# Shaping an antibody Fv against an anti-sigma factor antagonist

The starting design is an antibody Fv that sits across a strand, a loop and a neighbouring helix of its target, an anti-sigma factor antagonist from an Actinomycetes bacterium. All structures and binding changes described here are computed predictions, not experimental observations.

Target: MGVGFEAEVDAGVVRIALSGDLDVSTAPSVEERLVELEDGGAERVILDLRGLGFIDSTGLSLLINADRRARRAGRRVTIVSGTGAPRRILETTGLKGRLDIVEDEPSSADAAEG

Starting design: VH: QVQLVQSGAEVKKPGSSVKVSCKASGGSFSSYSISWVRQAPGQGLEWMGWIRPKYGKTNYAQKFQGRVIITADESSNTAYMELNSLKSEDTAVYYCAKPRLRISLFSGNITYPEDEIWGQGTMVTVSS VL: DIVLTQTPLSLPVSLGDQASISCRSSQSFDPKSLFTFLHWYLQKPGQSPKLLIYKVSNRASGVPDRFSGSGSGTDFTLKISRVEAEDLGVYFCSQYYLNGYWTFGAGTKLELK

Computed backbone of the complex, before any changes:
Amino acid sequence: MGVGFEAEVDAGVVRIALSGDLDVSTAPSVEERLVELEDGGAERVILDLRGLGFIDSTGLSLLINADRRARRAGRRVTIVSGTGAPRRILETTGLKGRLDIVEDEPSSADAAEG
Amino acid sequence: QVQLVQSGAEVKKPGSSVKVSCKASGGSFSSYSISWVRQAPGQGLEWMGWIRPKYGKTNYAQKFQGRVIITADESSNTAYMELNSLKSEDTAVYYCAKPRLRISLFSGNITYPEDEIWGQGTMVTVSS
Amino acid sequence: DIVLTQTPLSLPVSLGDQASISCRSSQSFDPKSLFTFLHWYLQKPGQSPKLLIYKVSNRASGVPDRFSGSGSGTDFTLKISRVEAEDLGVYFCSQYYLNGYWTFGAGTKLELK
Repeated sequence: MGVGFEAEVDAGVVRIALSGDLDVSTAPSVEERLVELEDGGAERVILDLRGLGFIDSTGLSLLINADRRARRAGRRVTIVSGTGAPRRILETTGLKGRLDIVEDEPSSADAAEG
Repeated sequence: QVQLVQSGAEVKKPGSSVKVSCKASGGSFSSYSISWVRQAPGQGLEWMGWIRPKYGKTNYAQKFQGRVIITADESSNTAYMELNSLKSEDTAVYYCAKPRLRISLFSGNITYPEDEIWGQGTMVTVSS
Repeated sequence: DIVLTQTPLSLPVSLGDQASISCRSSQSFDPKSLFTFLHWYLQKPGQSPKLLIYKVSNRASGVPDRFSGSGSGTDFTLKISRVEAEDLGVYFCSQYYLNGYWTFGAGTKLELK
């Protein structure tokens, strides 16, 4: 049980791929790393959830709080849900309409904002 | 194994422009950014800017803003750096590079899934 | 602007000597950060820079274990335990920032006495 955290920093954009379980036991450490990136001056963050097998209400709160922090700073967080369990939970909880969510890696058309 | 191969040396007159190419081979070009760095003879390294080819987004160092244009062609896996209004002070070797910036952490295990890559350099000489 | 200051600018050595090169940043780095992108390069005459050490202390592929990097806060060090002829050249430290800027120190020339 655990969470994988892969970060790619590329010209002001940070892509973070999460794998494993995002729950009460793992979400605090992931959020600490997210805040570190935000404080370090990342212009845009992409959170890729496609590798997650599980996400609970604590993991969802992490996503909501990351979106809130970004909006307050005038920055953007994009969430890549994939087609598995994270997508289904985001749809079921109604967060798909509240968060900037894409199913797969952003296309070239989406890059106009990045 | 990704490699960056640059176009050949150029000799230019003051006031003209130069466009240096940087072709990626052995991997997906759209998965990473390309930076341009120059080095005047006997001098240090100076970052000029970057491009994210997938997104087409660029950022330029303040010193070069207004004179440099960095572009990319995903279909040919090639990035370009164009420097306008050349002066003798622009005589330098121009490099394209992909810095090592990726880390992976799983259950306390840290790995570094990519290498840093530099092109061979392109000498641009600006003389009357 | 963030400045990386290398000392010394020239380091004459004999083969087999220990060598130590300092890089000081005008901005402090959090020692707990996973994202301290402070790198060290060796540039030999007529060649592009070659990555030696990435993220303070990690040796790049193929780099001998006589090279080591350390440091935190504002002060970073590259050490060579026993200098060999192939180690001669100019050493640069660099910092890549999360906002996309990339900066370099002025370089340290490692040369024979």

Numbering runs sequentially along each chain rather than following an antibody scheme. Binder residues are labelled VH or VL, and unlabelled residues belong to the target.

CDR-H3 lies alongside the target strand, with VH Leu101, VH Ile103 and VH Leu105 making backbone hydrogen bonds to Val9, Ala7 and Phe5, respectively. At the loop that follows, VH Ser33 hydrogen-bonds to Asp10 and VH Trp50 rests on Ala11. The VL loops span Val9 and the helix residues Arg33, Glu36, Leu37 and Gly40.

## The strand and its neighbouring helix

The first mutant changes VH Leu105 to Ile, where the leucine side chain lies against Phe5. Introduced into the binder, this edit improves predicted affinity, and the mutant becomes the current lead. Isoleucine keeps both the backbone bond and the packing on Phe5. The contacts do not explain the gain, although β-branched residues generally suit an extended backbone.

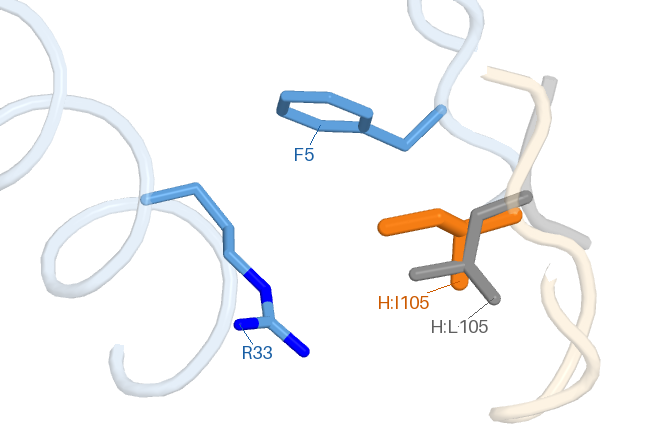
VH Leu105 to Ile, with the old side chain in gray, the new one in orange, and target residues Phe5 and Arg33 in blue. Here and below, any dashes link polar atoms that lie close in one sampled model; a bond that most other predictions lack is treated as absent in the text.

The next mutant combines VH Arg102 to Asn with VL Leu98 to Gln. The arginine forms a salt bridge with Glu6 and leans on Glu8; the leucine covers Val9, Leu37 and Gly40 and bonds through its backbone to Gly12. The pair is predicted to hinder binding severely and is dropped. No reliable pose emerges, but losing a charge pair and putting an amide on a nonpolar patch are both plausible costs.

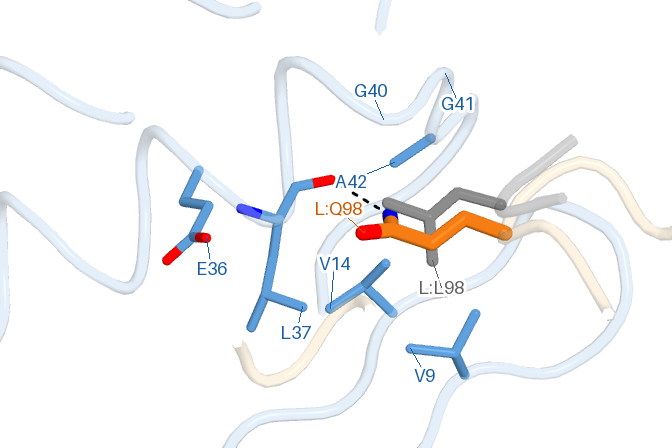
VL Leu98 to Gln near Val9, Val14, Leu37 and Gly40.

VH Ser33 to Lys, VH Trp50 to Tyr, VH Arg102 to Met and VH Ile103 to Trp come together. The old residues contact, in turn, Asp10, Ala11, the Glu6 and Glu8 pair, and the Ala7 backbone. Following these edits, modelled binding is greatly reduced, and the lead stands. The mutant cannot be placed with confidence; crowding by the larger lysine or tryptophan is one possible cause.

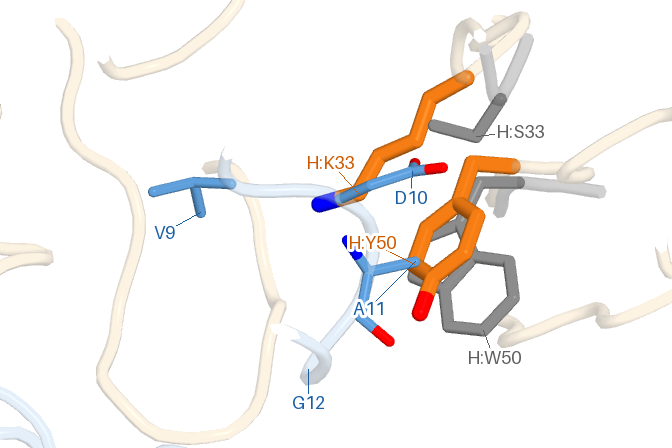
VH Ser33 to Lys and VH Trp50 to Tyr, laid onto the lead's pose near Asp10 and Ala11.

Another mutant pairs VH Pro113 to Lys with VL Phe35 to Thr. The proline has no lasting target contact, while the phenylalanine reaches Ala7, Val9, Glu36 and Leu37. The predicted interaction gains greatly in strength, and both edits enter the current lead.

Threonine sits against the helix at Glu36, Leu37 and Gly40, while the lysine makes no steady contact. Elsewhere, VH Arg100 gains a salt bridge to Glu8 and VH Arg52 one to Glu113, though VH Leu101 and VL Phe37 lose their packing on Val9. A smaller side chain may let the surfaces settle together, or removing proline may relax CDR-H3; this mutant cannot separate the two.

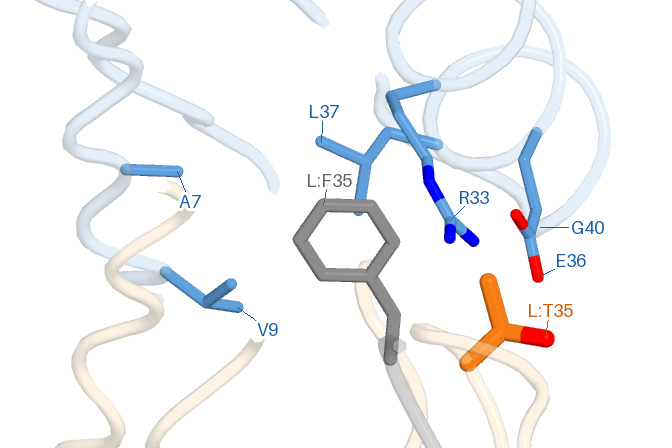
VL Phe35 to Thr with Ala7, Val9, Glu36, Leu37 and Gly40.

## The C-terminal tail and the strand's flanks

VH Tyr32 to Phe and VH Lys54 to Arg alter residues that graze Asp10 and rest on Asp110, respectively. Together they give a computed affinity that is about the same, and neither is kept. Phenylalanine still grazes Asp10, and arginine only brushes Ala109 and Glu113, suggesting that these marginal contacts tolerate conservative changes.

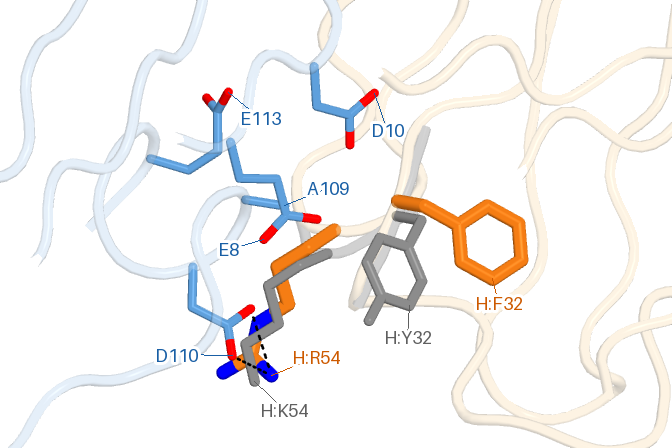
VH Lys54 to Arg and VH Tyr32 to Phe with Asp10, Ala109, Asp110 and Glu113.

Next come VH Ile105 to Lys and VL Leu98 to Tyr. The isoleucine now touches Phe5 and Arg33, and the leucine touches Val9, Leu37, Gly40 and Gly41. These edits strongly hinder predicted binding and are discarded. The pose shifts: lysine pairs with Glu6 and tyrosine reaches Val14 and Ala42, but the backbone bonds to Phe5, Val9 and Gly12 disappear. The new side-chain contacts apparently cannot repay the lost backbone pairing.

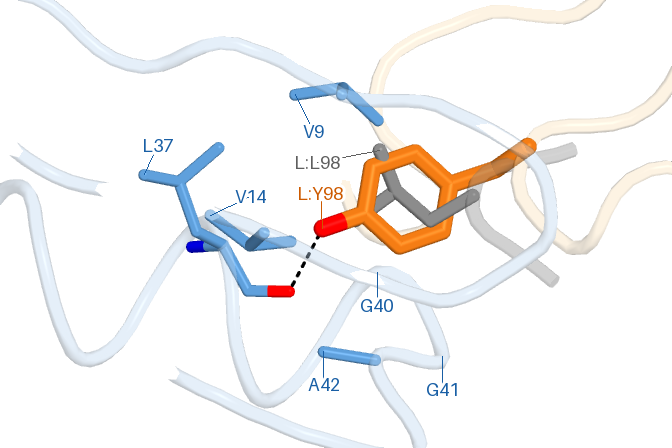
VL Leu98 to Tyr among Val9, Val14, Leu37 and Ala42.

VH Arg102 to Glu accompanies VL Tyr96 to Val. In the lead, the arginine rests on Glu8 and the tyrosine hydrogen-bonds to the Ala11 backbone. After these edits, expected binding falls sharply, so the lead is retained. Glutamate only skims Ala7 and Glu8, and valine has no stable contact. An acid near Glu6 and Glu8 is probably repelled, though its effect is not isolated.

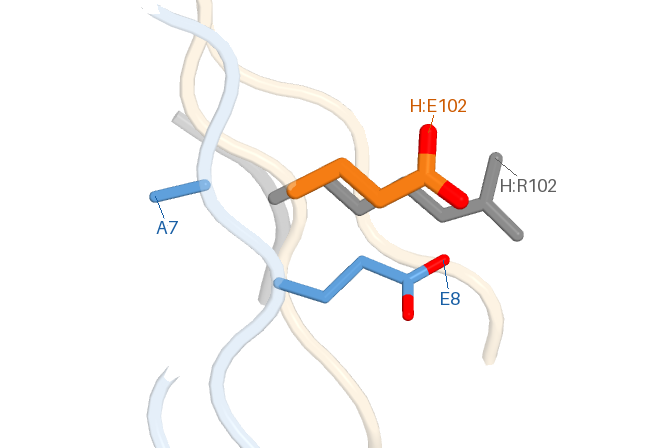
VH Arg102 to Glu beside Ala7 and Glu8.

A broader mutant carries VH Arg52 to Asp, VH Arg102 to Leu, VH Ile103 to Tyr and VL Leu98 to Asn. VH Arg52 contacts Ala11 and Val13 and forms salt bridges with Glu43 and Glu113; the others meet Glu8, Ala7 and the patch around Val9 and Leu37. The modelled interaction is far weaker than the current lead's, and nothing is carried forward.

Aspartate pairs with Arg44, leucine stays on Glu8 and tyrosine keeps the Ala7 bond. Asparagine bonds to the Leu37 backbone but gives up Val9 and Gly12. Poorer coverage of the nonpolar patch may contribute, as it may with glutamine at this position.

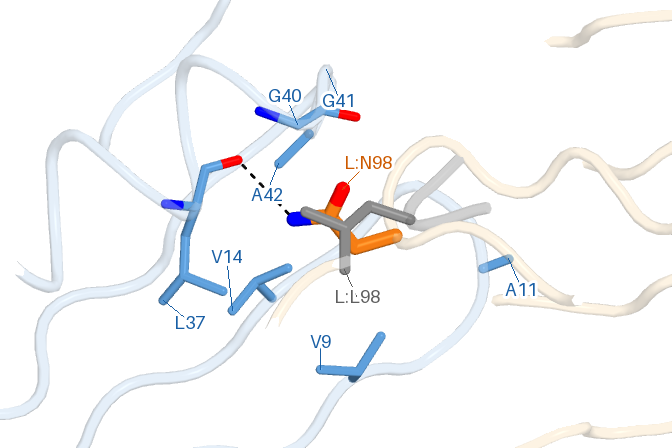
VL Leu98 to Asn near Val9, Val14, Leu37 and Gly40.

VH Ile105 to Glu, made alone, replaces the side chain lying on Phe5 and Arg33. It gives a predicted affinity that is badly compromised, and isoleucine stays. Glutamate preserves the backbone bond and adds a salt bridge to Arg33, but no longer packs against Phe5, while VL Thr35 loses Leu37 and Gly40. This site appears to value nonpolar packing above a complementary charge.

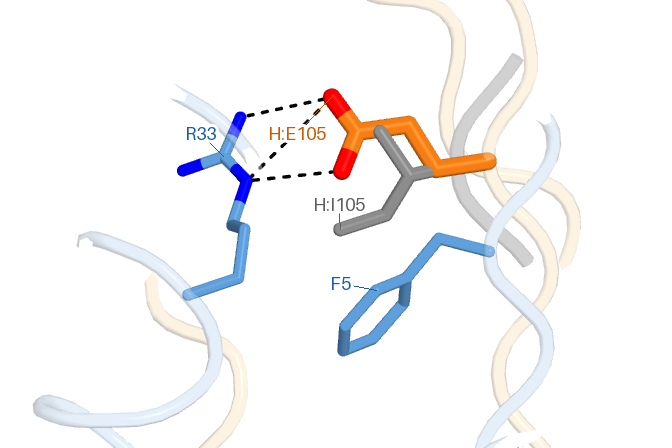
VH Ile105 to Glu beside Phe5 and Arg33.

## The rim and the central contacts

VH Ser31 to Phe, VH Trp50 to Phe, VH Phe106 to Tyr and VH Ile110 to Ser form the next mutant. The tryptophan rests on Ala11; more lightly, the serine meets Asp10, the phenylalanine Val3 and Gly4, and the isoleucine Arg33. The set hinders computed binding and is not kept. VH Phe50 still covers Ala11, and the other new residues make faint contact at most. The pose shifts and VH Arg52 loses its Glu113 salt bridge, so the cost may lie in the overall fit.

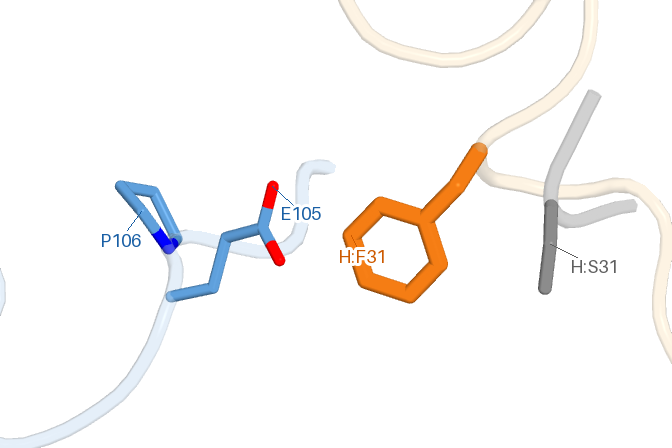
VH Ser31 to Phe with Glu105 and Pro106.

Another set comprises VH Leu101 to Met, VH Ser104 to Thr, VH Ile110 to Tyr and VL Thr35 to Val. In order, the old residues pair with the Val9 backbone, hydrogen-bond to Glu6, brush Arg33 and lie on the helix. Following these edits, predicted binding is reduced, and the lead is unchanged. Methionine and valine preserve their predecessors' contacts, but threonine loses the Glu6 bond and tyrosine finds no steady partner. The missing bond may explain part of the decline.

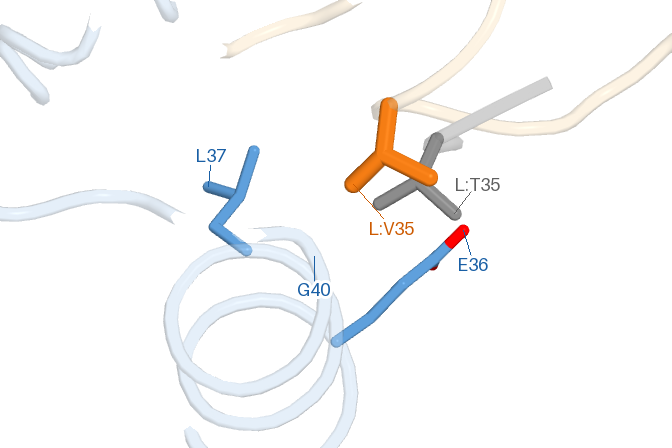
VL Thr35 to Val with Glu36, Leu37 and Gly40.

VH Trp50 to Lys and VH Ile103 to Glu change the residues that cover Ala11 and pair with Ala7. The computed interaction loses much of the current lead's strength, and both edits are dropped. There is no dependable pose to inspect, but burying charges near these nonpolar residues would probably be costly.

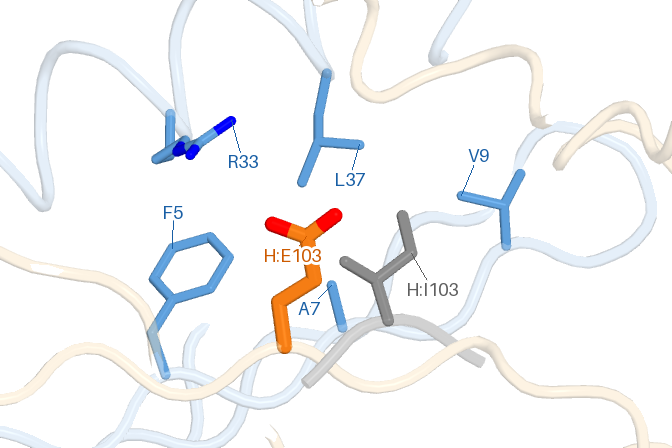
VH Ile103 to Glu with Phe5, Ala7, Val9, Arg33 and Leu37.

## Around the Asp10 to Gly12 turn

VL Phe37 to Pro and VL Gly100 to Ala affect light contacts, the former with Val9 and the latter with Ala11 and Gly12. Introduced together, they give a much lower predicted affinity and are set aside. Neither new residue holds a steady contact. So small a contact change hardly explains the loss; adding proline or removing glycine may distort the loops.

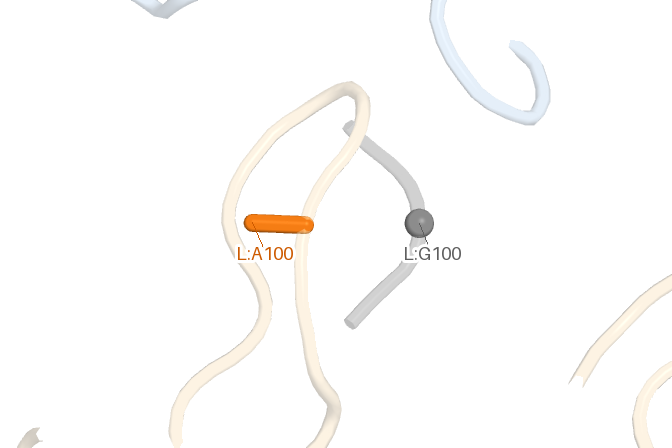
VL Gly100 to Ala, with the earlier binder laid onto the new pose and no target residue near enough to draw.

VH Glu114 to Ala is paired with VL Tyr96 to Asn. The glutamate has no persistent target contact, whereas the tyrosine bonds to the Ala11 backbone. For this binder, the pair helps predicted binding, and both join the current lead. Neither new residue steadily engages the target, though VL Leu98 gains packing on Val14. The benefit may be indirect, through loop shape or less negative charge near an acidic strand. The tyrosine's hydrogen bond seems dispensable.

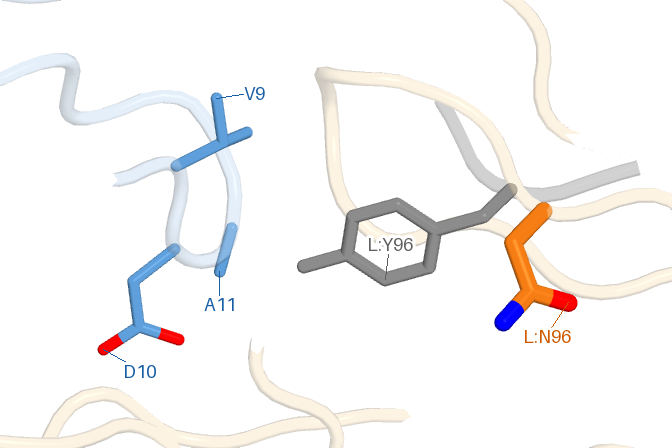
VL Tyr96 to Asn near Val9, Asp10 and Ala11.

The next mutant combines VH Tyr32 to Arg, VH Ser33 to Lys, VH Arg52 to Asn and VH Ile110 to Trp. The tyrosine skims Glu8 and Asp10, the serine bonds to Asp10, the arginine meets Ala11, Val13 and Glu43, and the isoleucine rests on Arg33. With these edits, modelled binding drops steeply, and the lead remains. No trustworthy pose results. Lysine may be too long to take over serine's hold on Asp10, but it is not tested alone.

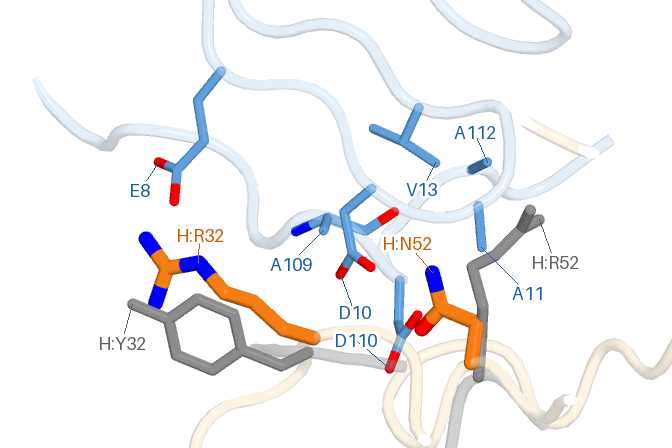
VH Arg52 to Asn and VH Tyr32 to Arg, laid onto the lead's pose near Glu8, Asp10, Ala11 and Val13.

VH Ser31 to Asp changes a residue that lightly meets Asp10 and Ala109. The predicted interaction keeps roughly the strength of the current lead, and the edit is not adopted. Aspartate only brushes Asp10 and Arg15, probably too loosely for its charge to matter much.

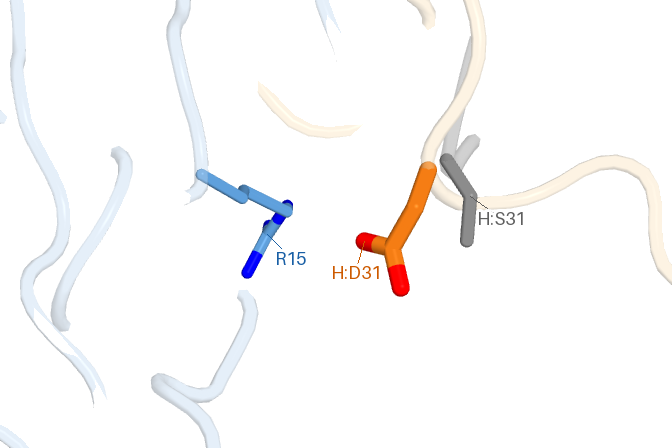
VH Ser31 to Asp near Arg15.

VH Ser31 to Asp then appears with VH Arg52 to Phe, VH Ile110 to Gln and VL Asn99 to Thr. The arginine contacts Ala11, Val13 and Glu43, the isoleucine lies on Arg33, and the asparagine grazes Ala11, Gly12 and Gly41. Together the edits improve predicted affinity, and all are kept.

In a shifted pose, aspartate rests on Ser108, phenylalanine on Asp10 and Val13, and threonine on Gly41, while glutamine has no steady contact. VH Tyr55 moves onto Val13 and Arg44. This added packing may outweigh the lost Glu43 salt bridge and Glu6 hydrogen bond. Because the aspartate alone changes little, the gain probably requires at least one of its companions.

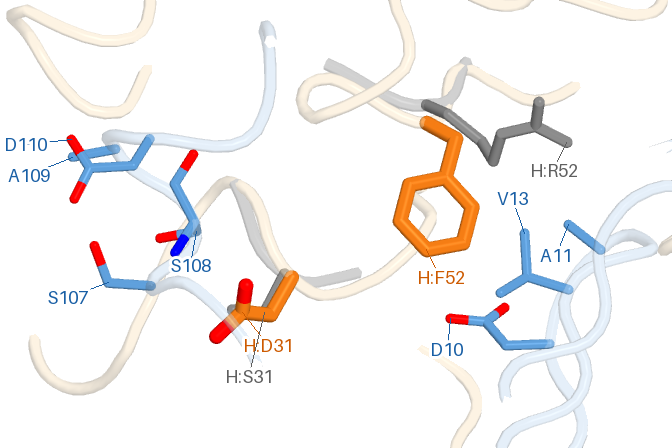
VH Arg52 to Phe and VH Ser31 to Asp with Asp10, Val13 and Ser108.

## The whole interface

This last mutant is the best design overall, with predicted binding far stronger than at the start. It carries VH Asp31, VH Phe52, VH Ile105, VH Gln110, VH Lys113 and VH Ala114, together with VL Thr35, VL Asn96 and VL Thr99.

Final design: VH: QVQLVQSGAEVKKPGSSVKVSCKASGGSFSDYSISWVRQAPGQGLEWMGWIFPKYGKTNYAQKFQGRVIITADESSNTAYMELNSLKSEDTAVYYCAKPRLRISIFSGNQTYKADEIWGQGTMVTVSS VL: DIVLTQTPLSLPVSLGDQASISCRSSQSFDPKSLTTFLHWYLQKPGQSPKLLIYKVSNRASGVPDRFSGSGSGTDFTLKISRVEAEDLGVYFCSQNYLTGYWTFGAGTKLELK

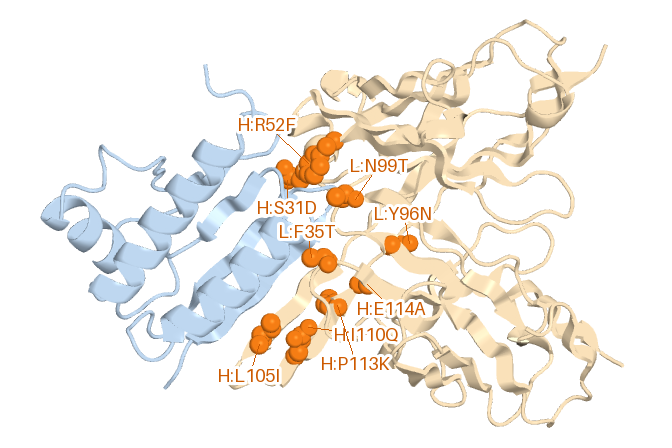
The final complex, with the target in pale blue, the binder in pale orange and side chains that differ from the start as orange spheres.

The predictions favor a binder that pairs its backbone with the target strand through VH Leu101, VH Ile103 and VH Ile105, with nonpolar side chains at those positions. The clearest evidence is at VH position 105, where single edits put isoleucine above leucine and far above glutamate.

The remaining preferences are inferred from combined edits. Positive charge, supplied by VH Arg100 and VH Arg102, suits the strand's acidic face. VL Leu98 offers aliphatic cover for Val9, Val14 and Leu37, while VL Leu34 and the compact VL Thr35 lie along the helix. Around the turn, the favored arrangement is a small hydrogen-bonding residue, VH Ser33, at Asp10, with the aromatic VH Trp50, VH Phe52 and VH Tyr55 covering Ala11 and Val13.

The predictions argue against charges on the nonpolar contacts, an amide or aromatic ring replacing VL Leu98, a long side chain replacing VH Ser33, and changes to backbone freedom at VL Phe37 and VL Gly100. A new salt bridge appears to be a poor trade when it costs nonpolar packing or backbone pairing along the strand.